User: The target is the sporulation protein YabP from a Bacillota bacterium, and the binder is an antibody Fv.

Target: MKGVLLLDDKKVAGNKHEVVLLNRERLTVDGIINVESFDEHEAILETEAGVLEIRGRQLHVKELNVDVGSLIIEGFIQSLEYTAEPGSKRKGLFGRLLK

Starting design: VH: EVKLEESGGGLVQPGGSMKLSCAASGFSVKNNGVDWVRQSPEKGLEWVAEIQKPSKGSAIHYAESVKGRFTVSRDDSKSSVYLQMNSLRAEDTGIYYCSGLQRNYWGQGTLVTVSA VL: QVVLTQSPGIMSASPGEKVTITCSASSSVDYIYWFQQKPGTSPKLWIYSTSKLASGVPARFRGSGSGTSYSLTISRMEAEDAATYYCQQHDNYPSTFGGGTKLEIK

Predicted complex (target, then binder):
Amino acid sequence: MKGVLLLDDKKVAGNKHEVVLLNRERLTVDGIINVESFDEHEAILETEAGVLEIRGRQLHVKELNVDVGSLIIEGFIQSLEYTAEPGSKRKGLFGRLLK
Amino acid sequence: EVKLEESGGGLVQPGGSMKLSCAASGFSVKNNGVDWVRQSPEKGLEWVAEIQKPSKGSAIHYAESVKGRFTVSRDDSKSSVYLQMNSLRAEDTGIYYCSGLQRNYWGQGTLVTVSA
Amino acid sequence: QVVLTQSPGIMSASPGEKVTITCSASSSVDYIYWFQQKPGTSPKLWIYSTSKLASGVPARFRGSGSGTSYSLTISRMEAEDAATYYCQQHDNYPSTFGGGTKLEIK
Repeated sequence: MKGVLLLDDKKVAGNKHEVVLLNRERLTVDGIINVESFDEHEAILETEAGVLEIRGRQLHVKELNVDVGSLIIEGFIQSLEYTAEPGSKRKGLFGRLLK
Repeated sequence: EVKLEESGGGLVQPGGSMKLSCAASGFSVKNNGVDWVRQSPEKGLEWVAEIQKPSKGSAIHYAESVKGRFTVSRDDSKSSVYLQMNSLRAEDTGIYYCSGLQRNYWGQGTLVTVSA
Repeated sequence: QVVLTQSPGIMSASPGEKVTITCSASSSVDYIYWFQQKPGTSPKLWIYSTSKLASGVPARFRGSGSGTSYSLTISRMEAEDAATYYCQQHDNYPSTFGGGTKLEIK
């Protein structure tokens, strides 16, 4: 029983972040604050859990709902990497490149 | 909510000029590409131009029918893309849309009428 | 430039009928987009990457094809499917659209 997860439920609204990868062909992400960059090879997402960089082939936005903070990506997913911590001024890929 | 809004359309004489704006909210034009597409009863949907994201060199491409007359530009501080249209012709008449995030989002369109 | 020819230009279908709309390319392309448009509204992305349904598109829609031959199929026509459908290629500049197929309900 993970009643301890109530700590996360009691924090701040919108702090939840979940990533579901299906067959490396569909990626569902919630807790999205902003879509920094997106094309067929790369997505850079500002999330409640930090900056998430997704790389792949034929990446396409299937659905983006900014009010809920959710994104569905289809394509071939090659990698997922968190490149900055939450609240680190949303530096993402650009912050990583500059350093 | 992701939102695109075109503005700047209206009536213009042949040979005239007009500048359209595409204002974006809910996603950044700075790091993302934007397309201009127009529509007329005679030709249906017609791709006009694209400005690509900076990681692709911010390349700009034009349809042959507008090359040399139309110019796309971007102002990231205003989350806006512009279409400067010069030497307008009757066949440029139509509804002009901007679209983004891989054609997932389209504005409502702005009407451009080129008529004497 | 790649010319996309849609066929038919106009068609009608009764509720429950299978509908097939084709998009032929003058030279080979890798992927086709399909858009649905109803009068007085902006185009809506309907199918991307040839066969992937956009969000909210009913499962009765299917996209298929490769090379120079592509199609959009509705397994069972419904009244709400009456619209104009456009195909687009964006593999080669200039990007191009097909001429559209107006689908009417009988």

How does this design sit on the target?

Reply: Every structure and binding outcome here is computed, not measured. Numbering is sequential along each chain; binder residues are marked heavy or light, and all others are the target's.

The Fv lies across several target strands. Heavy N31 and heavy N32 meet target S37, while heavy K53 and heavy K56 form salt bridges with D39 and E40. Heavy Q102, heavy N104 and heavy Y105 hydrogen-bond to the target backbone between L59 and L64. Light Y48 rests against H60 and K62 and bonds to E74, with light Y31 reaching Q58 and light S55 reaching E63.

User: Is the variant with heavy S28D and heavy N32F an upgrade or a downgrade?

Reply: A predicted upgrade, and it becomes the baseline. In CDR-H1, heavy N32 hydrogen-bonds to the backbone of E36 and F38, whereas phenylalanine packs against V35 and F38. Heavy N31 trades its bond to S37 for a backbone pairing with F38. Heavy D28 has no lasting contact, so covering hydrophobic surface seems the likelier cause, though neither swap is isolated.

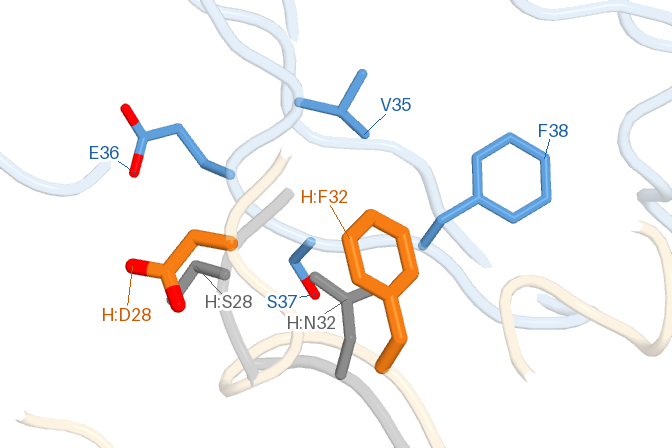
Heavy N32F and heavy S28D near target V35, E36, S37 and F38, with old side chains gray, new ones orange and target residues blue. Only one of the repeated predictions is pictured each time, with dashes for its possible hydrogen bonds; the description keeps to bonds found in a majority of the models.

User: State how light D91E alters the interaction.

Reply: It leaves the predicted interaction about the same, and the baseline stands. Neither acid at this CDR-L3 position keeps hold of the target. Light Y31 loses its hydrogen bond to Q58 at little apparent cost.

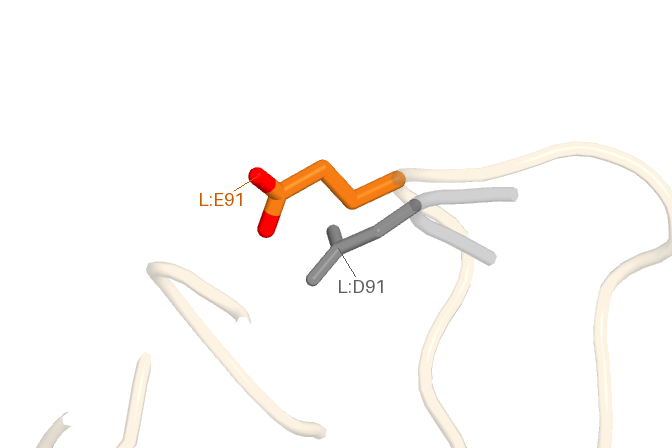
Light D91E, with no target residue close enough to draw.

User: Should heavy F32N with heavy N104D be adopted or avoided?

Reply: Avoided; predicted binding drops sharply. The baseline's heavy F32 covers V35 and F38, and heavy N104 in CDR-H3 bonds to the V61 backbone. The variant cannot be placed reliably, so its contacts are unknown. Since the starting design docks with heavy N32, suspicion falls on the new negative charge.

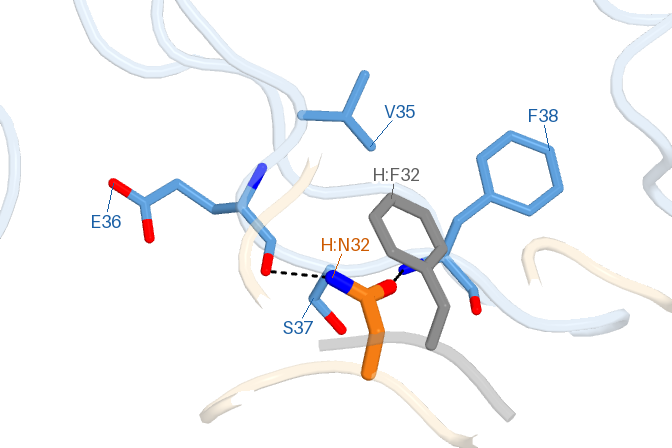
Heavy F32N near target V35, E36, S37 and F38.

User: How would you describe the impact of light Y48I with light K52R?

Reply: Negative, most likely. The framework residue light Y48 lies against H60, K62 and E74 and hydrogen-bonds to E74; isoleucine retains only H60. In CDR-L2, arginine reaches G75 where lysine grazes E74. That probably cannot replace the lost ring and hydroxyl.

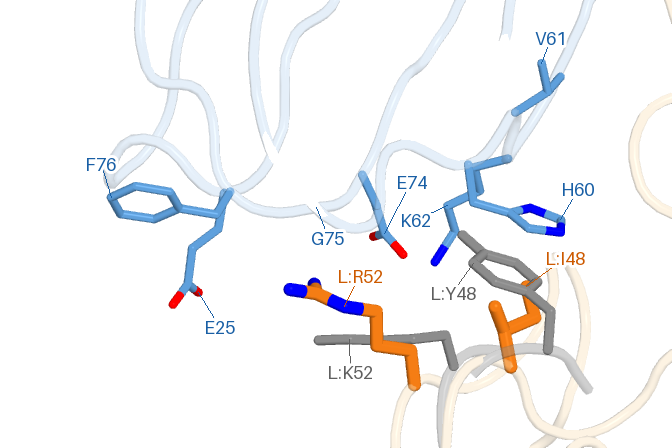
Light Y48I and light K52R near target H60, K62, E74 and G75.

User: How does binding shift, if at all, with light Y33V and light S55W?

Reply: It shifts far downward in the prediction. Valine in CDR-L1 loses the tyrosine's contact with H60. Tryptophan in CDR-L2 leans on K62 and E63 but gives up the serine's hydrogen bond to E63. Light Y31 also leaves Q58, and heavy N31 loses its pairing with F38, so the disturbance spans both chains.

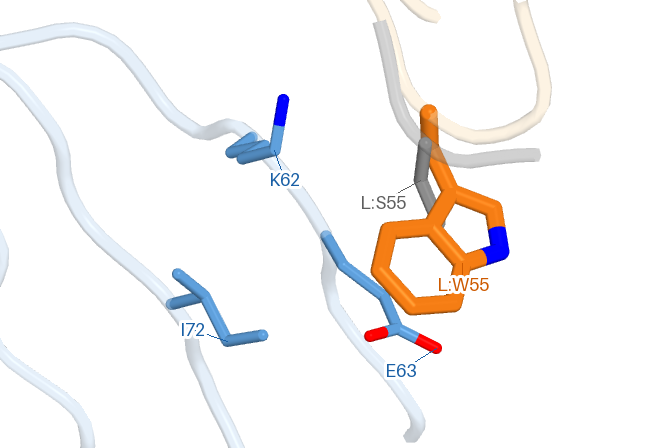
Light S55W near target K62, E63 and I72.

User: Is light Y33L alone an upgrade or a downgrade?

Reply: A predicted downgrade. Leucine also loses H60, while light Y31 releases Q58 and light Y48 comes off K62. This single swap suggests that the tyrosine both touches the target and supports its neighbours, which a smaller aliphatic side chain fails to do.

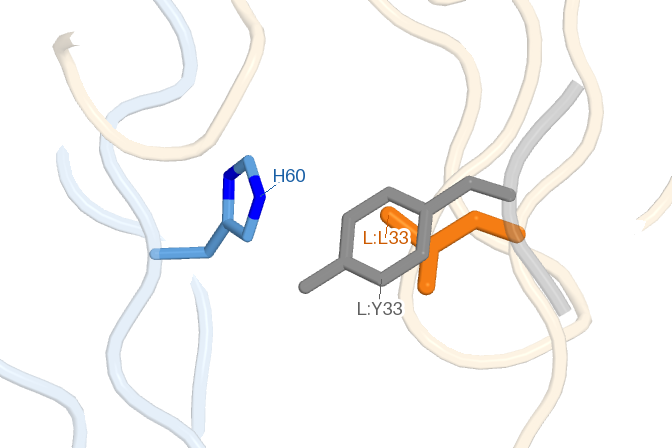
Light Y33L near target H60.

User: State how heavy G26S with light S49D alters the interaction.

Reply: The modelled interaction is diminished. Serine in CDR-H1 settles against V66, which glycine only brushes, while aspartate in CDR-L2 loses a faint contact with Q58. Heavy F32 and heavy Y105 gain packing, but heavy N31 loses E36 and its bond to F38, and light Y31 stops packing against Q58. The added contacts apparently do not repay those losses.

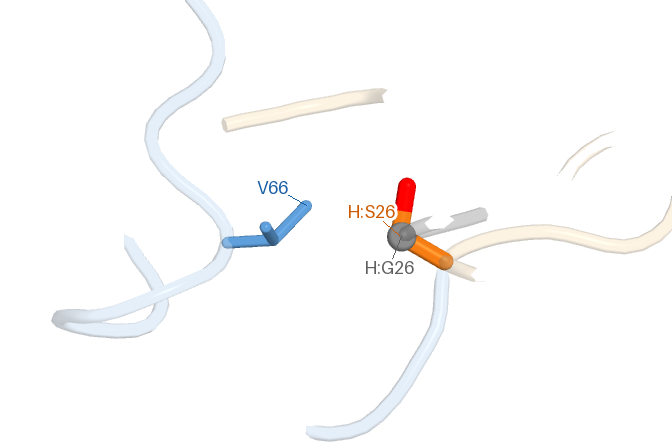
Heavy G26S near target V66.

User: Should light K52N with light S55Y be adopted or avoided?

Reply: Avoided; binding is expected to drop. Light position 52 skims E74 with either side chain. At light position 55, tyrosine rests on E63 without the serine's hydrogen bond. As with tryptophan, a ring may suit this spot less than a small hydroxyl, though both rings come with a second swap.

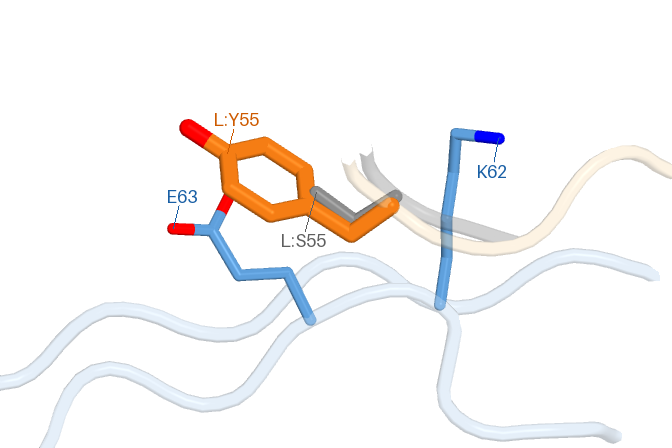
Light S55Y near target K62 and E63.

User: How would you describe the impact of heavy Y105Q with light Y48E?

Reply: Strongly negative, most likely. The swaps remove one tyrosine that bonds to the L64 backbone and another that covers H60, K62 and E74. No dependable pose emerges, so repulsion between the new glutamate and E74 is only a plausible guess.

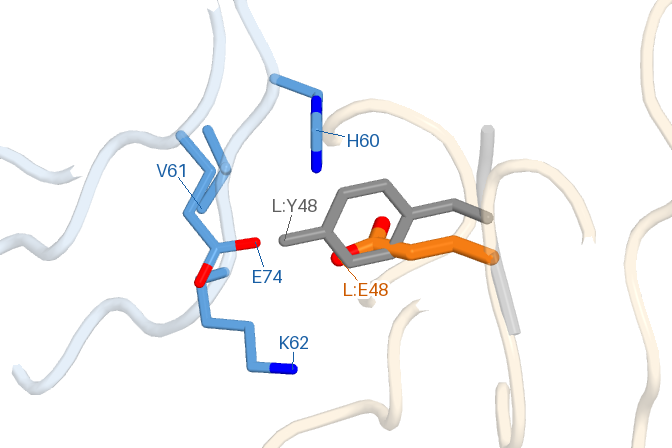
Light Y48E near target H60, V61, K62 and E74.

User: How does binding shift, if at all, with light Y48L and light L53Y?

Reply: Predicted binding shifts steeply downward, and the placement is uncertain. In the baseline, light L53 bonds to K62 through its backbone, which tyrosine could also do. Leucine cannot reproduce the bond from light Y48 to E74, making that swap the likelier cause.

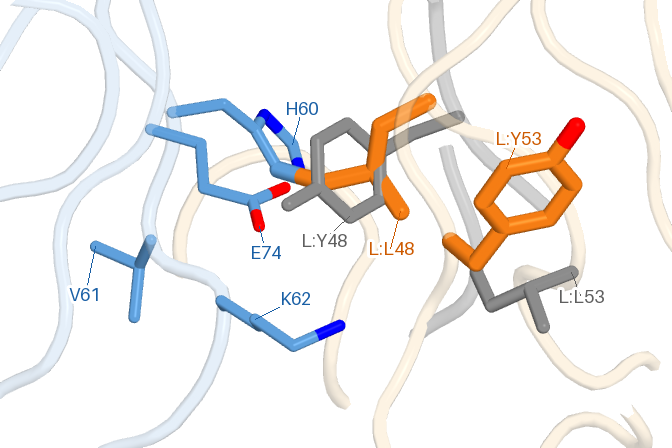
Light Y48L and light L53Y near target H60, V61, K62 and E74.

User: Is heavy L101M an upgrade or a downgrade?

Reply: Neither; the prediction is a sideways move, so leucine stays. Both side chains pack against V61 and L64 from CDR-H3, suggesting that this patch accepts either medium-sized hydrophobic residue.

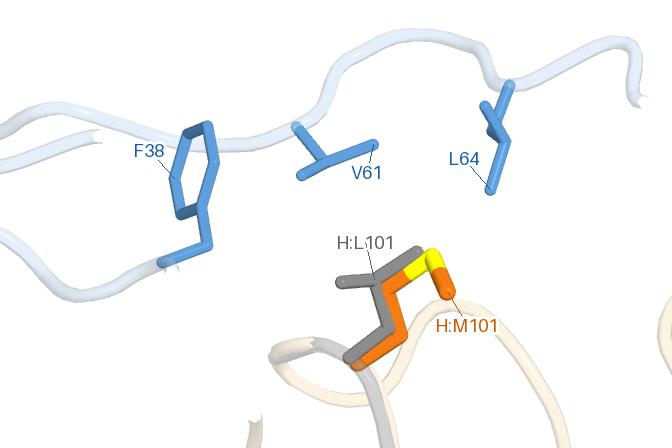
Heavy L101M near target F38, V61 and L64.

User: State how heavy S55T with light L53P alters the interaction.

Reply: The computed interaction is essentially unaltered, and neither swap is kept. Threonine in CDR-H2 grazes S37 just as serine does. Proline preserves the backbone bond to K62, consistent with a contact that depends little on the side chain.

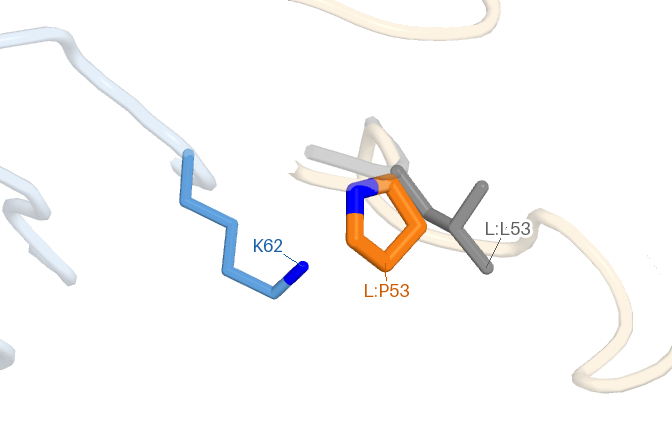
Light L53P near target K62.

User: Should heavy F27L with light L53Y be adopted or avoided?

Reply: Adopted; the pair boosts predicted binding and joins the baseline. Heavy F27 in CDR-H1 has no stable target contact, but leucine nestles against V35, L64 and V66. Heavy L101 moves from L64 to F38. Light Y53 simply keeps the backbone bond to K62, so the gain probably reflects a branched side chain fitting this hydrophobic patch, although the swaps are not separated.

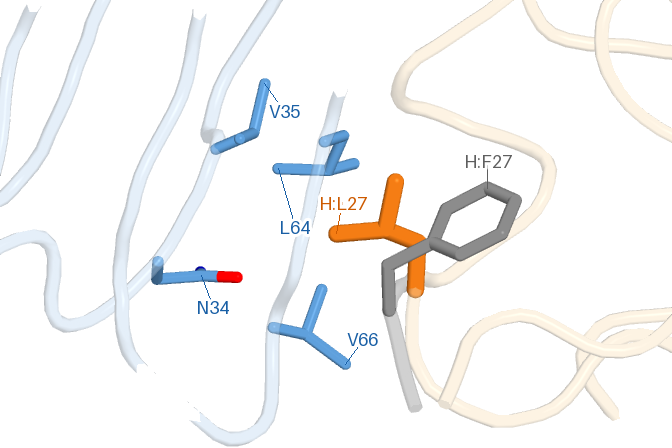
Heavy F27L near target N34, V35, L64 and V66.

User: How would you describe the impact of light Y48N with light K52N?

Reply: Strongly negative, most likely. Light N48 holds H60 but loses K62 and E74. Light N52 now sits against E74, and heavy K53 and heavy N104 gain packing, without rescuing the variant. Every replacement of light Y48 accompanies a decline, which points to the tyrosine even though each has a partner swap.

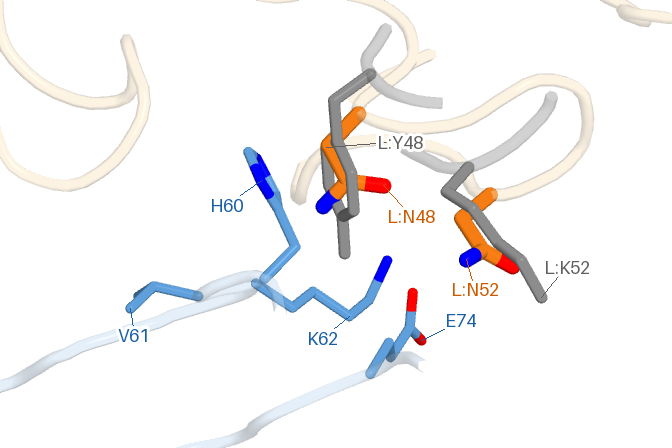
Light Y48N and light K52N near target H60, V61, K62 and E74.

User: How does binding shift, if at all, with heavy K56Y and heavy Q102I?

Reply: It is predicted to shift far downward. Heavy K56 in CDR-H2 forms a salt bridge with E40, and heavy Q102 in CDR-H3 bonds to the backbone of L59 and V61. Tyrosine lacks the charge and isoleucine lacks the amide. Either loss could matter, and there is no trustworthy pose to distinguish them.

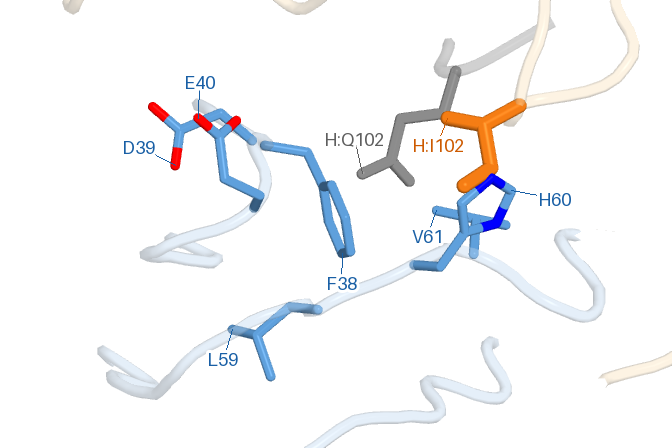
Heavy Q102I laid onto the earlier design's pose, near target F38, L59, H60 and V61.

User: Is heavy L27Y with light Y31R an upgrade or a downgrade?

Reply: A predicted downgrade. Like phenylalanine, tyrosine at heavy position 27 fails to engage V35, L64 and V66, and heavy L101 slips back from F38 to L64. Arginine in CDR-L1 keeps Q58 and adds a salt bridge to E40, while heavy K53 loses one to E42. The new charge pair seems insufficient to offset the losses.

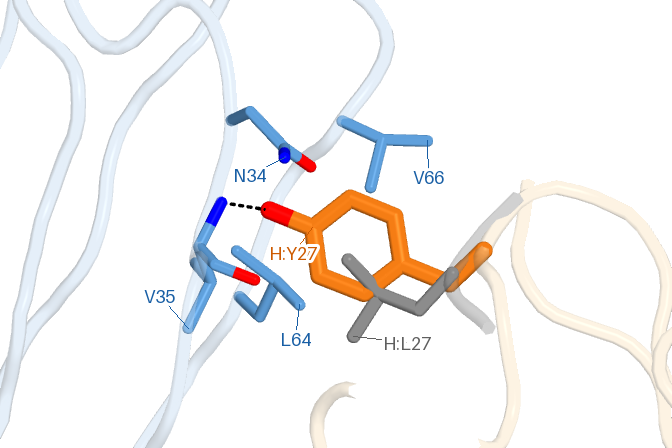
Heavy L27Y near target N34, V35, L64 and V66.

User: State how heavy L101F with light Y33N alters the interaction.

Reply: The modelled interaction is greatly diminished. Phenylalanine adds V35 and L64 to leucine's contacts with F38 and V61. However, asparagine loses the tyrosine's slight touch on H60, heavy Q102 loses its bond to H60, and light Y31 leaves Q58. That last loss accompanies every swap of light Y33, implicating it again, though the bulkier ring may contribute.

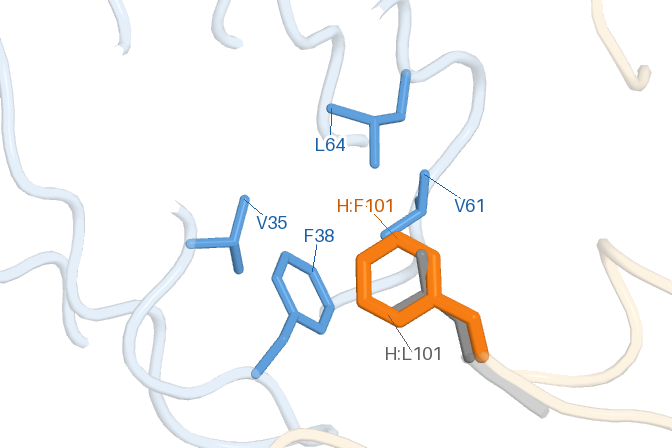
Heavy L101F near target V35, F38, V61 and L64.

User: Should heavy N104S be adopted or avoided?

Reply: Adopted; it improves predicted binding and becomes the baseline. Serine gives up the asparagine's bond to the V61 backbone and only brushes H60 and V61. Heavy Q102 loses its F38 packing and V61 bond, while light S49 gains a hydrogen bond to Q58. The smaller residue may let the Fv settle differently, but the contacts do not clearly explain the gain.

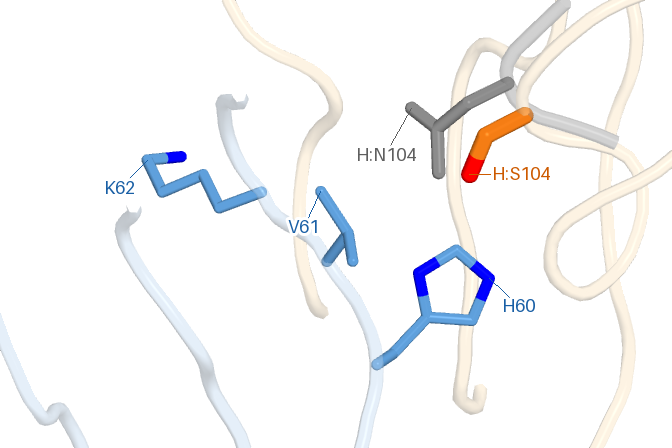
Heavy N104S near target H60, V61 and K62.

User: Which design is best overall?

Reply: The one carrying heavy F27L, heavy S28D, heavy N32F, heavy N104S and light L53Y. It is predicted to bind far better than the start, with a confidently modelled interface.

Final design: VH: EVKLEESGGGLVQPGGSMKLSCAASGLDVKNFGVDWVRQSPEKGLEWVAEIQKPSKGSAIHYAESVKGRFTVSRDDSKSSVYLQMNSLRAEDTGIYYCSGLQRSYWGQGTLVTVSA VL: QVVLTQSPGIMSASPGEKVTITCSASSSVDYIYWFQQKPGTSPKLWIYSTSKYASGVPARFRGSGSGTSYSLTISRMEAEDAATYYCQQHDNYPSTFGGGTKLEIK

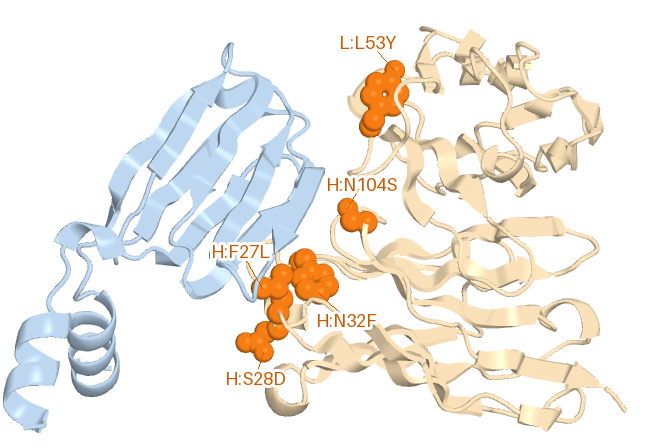
The whole final complex, with the target pale blue, the binder pale orange and side chains that differ from the start as orange spheres.

User: What does this target want from a binder?

Reply: The predictions favor medium-sized hydrophobic side chains on its nonpolar patch: heavy L27 against V35, L64 and V66, and heavy L101 against F38, with methionine tolerated in place of the latter. Heavy F32 accompanies the backbone pairing of heavy N31 with F38. The acidic D39, E40 and E42 suit the positive charges of heavy K53 and heavy K56.

Around H60, they favor the amide of heavy Q102, a small serine at heavy position 104, and tyrosines at light positions 33 and 48, the latter bonding to E74. Light S49 and light S55 offer small hydroxyls to Q58 and E63, while light position 53 bonds to K62 through its backbone and accepts varied side chains.

They disfavor replacing light Y33 or light Y48, rings at heavy position 27 or light position 55, and aspartate at heavy position 104 or light position 49, though most of that evidence comes from paired swaps. Extra packing is not expected to help when it costs the polar contacts already in place.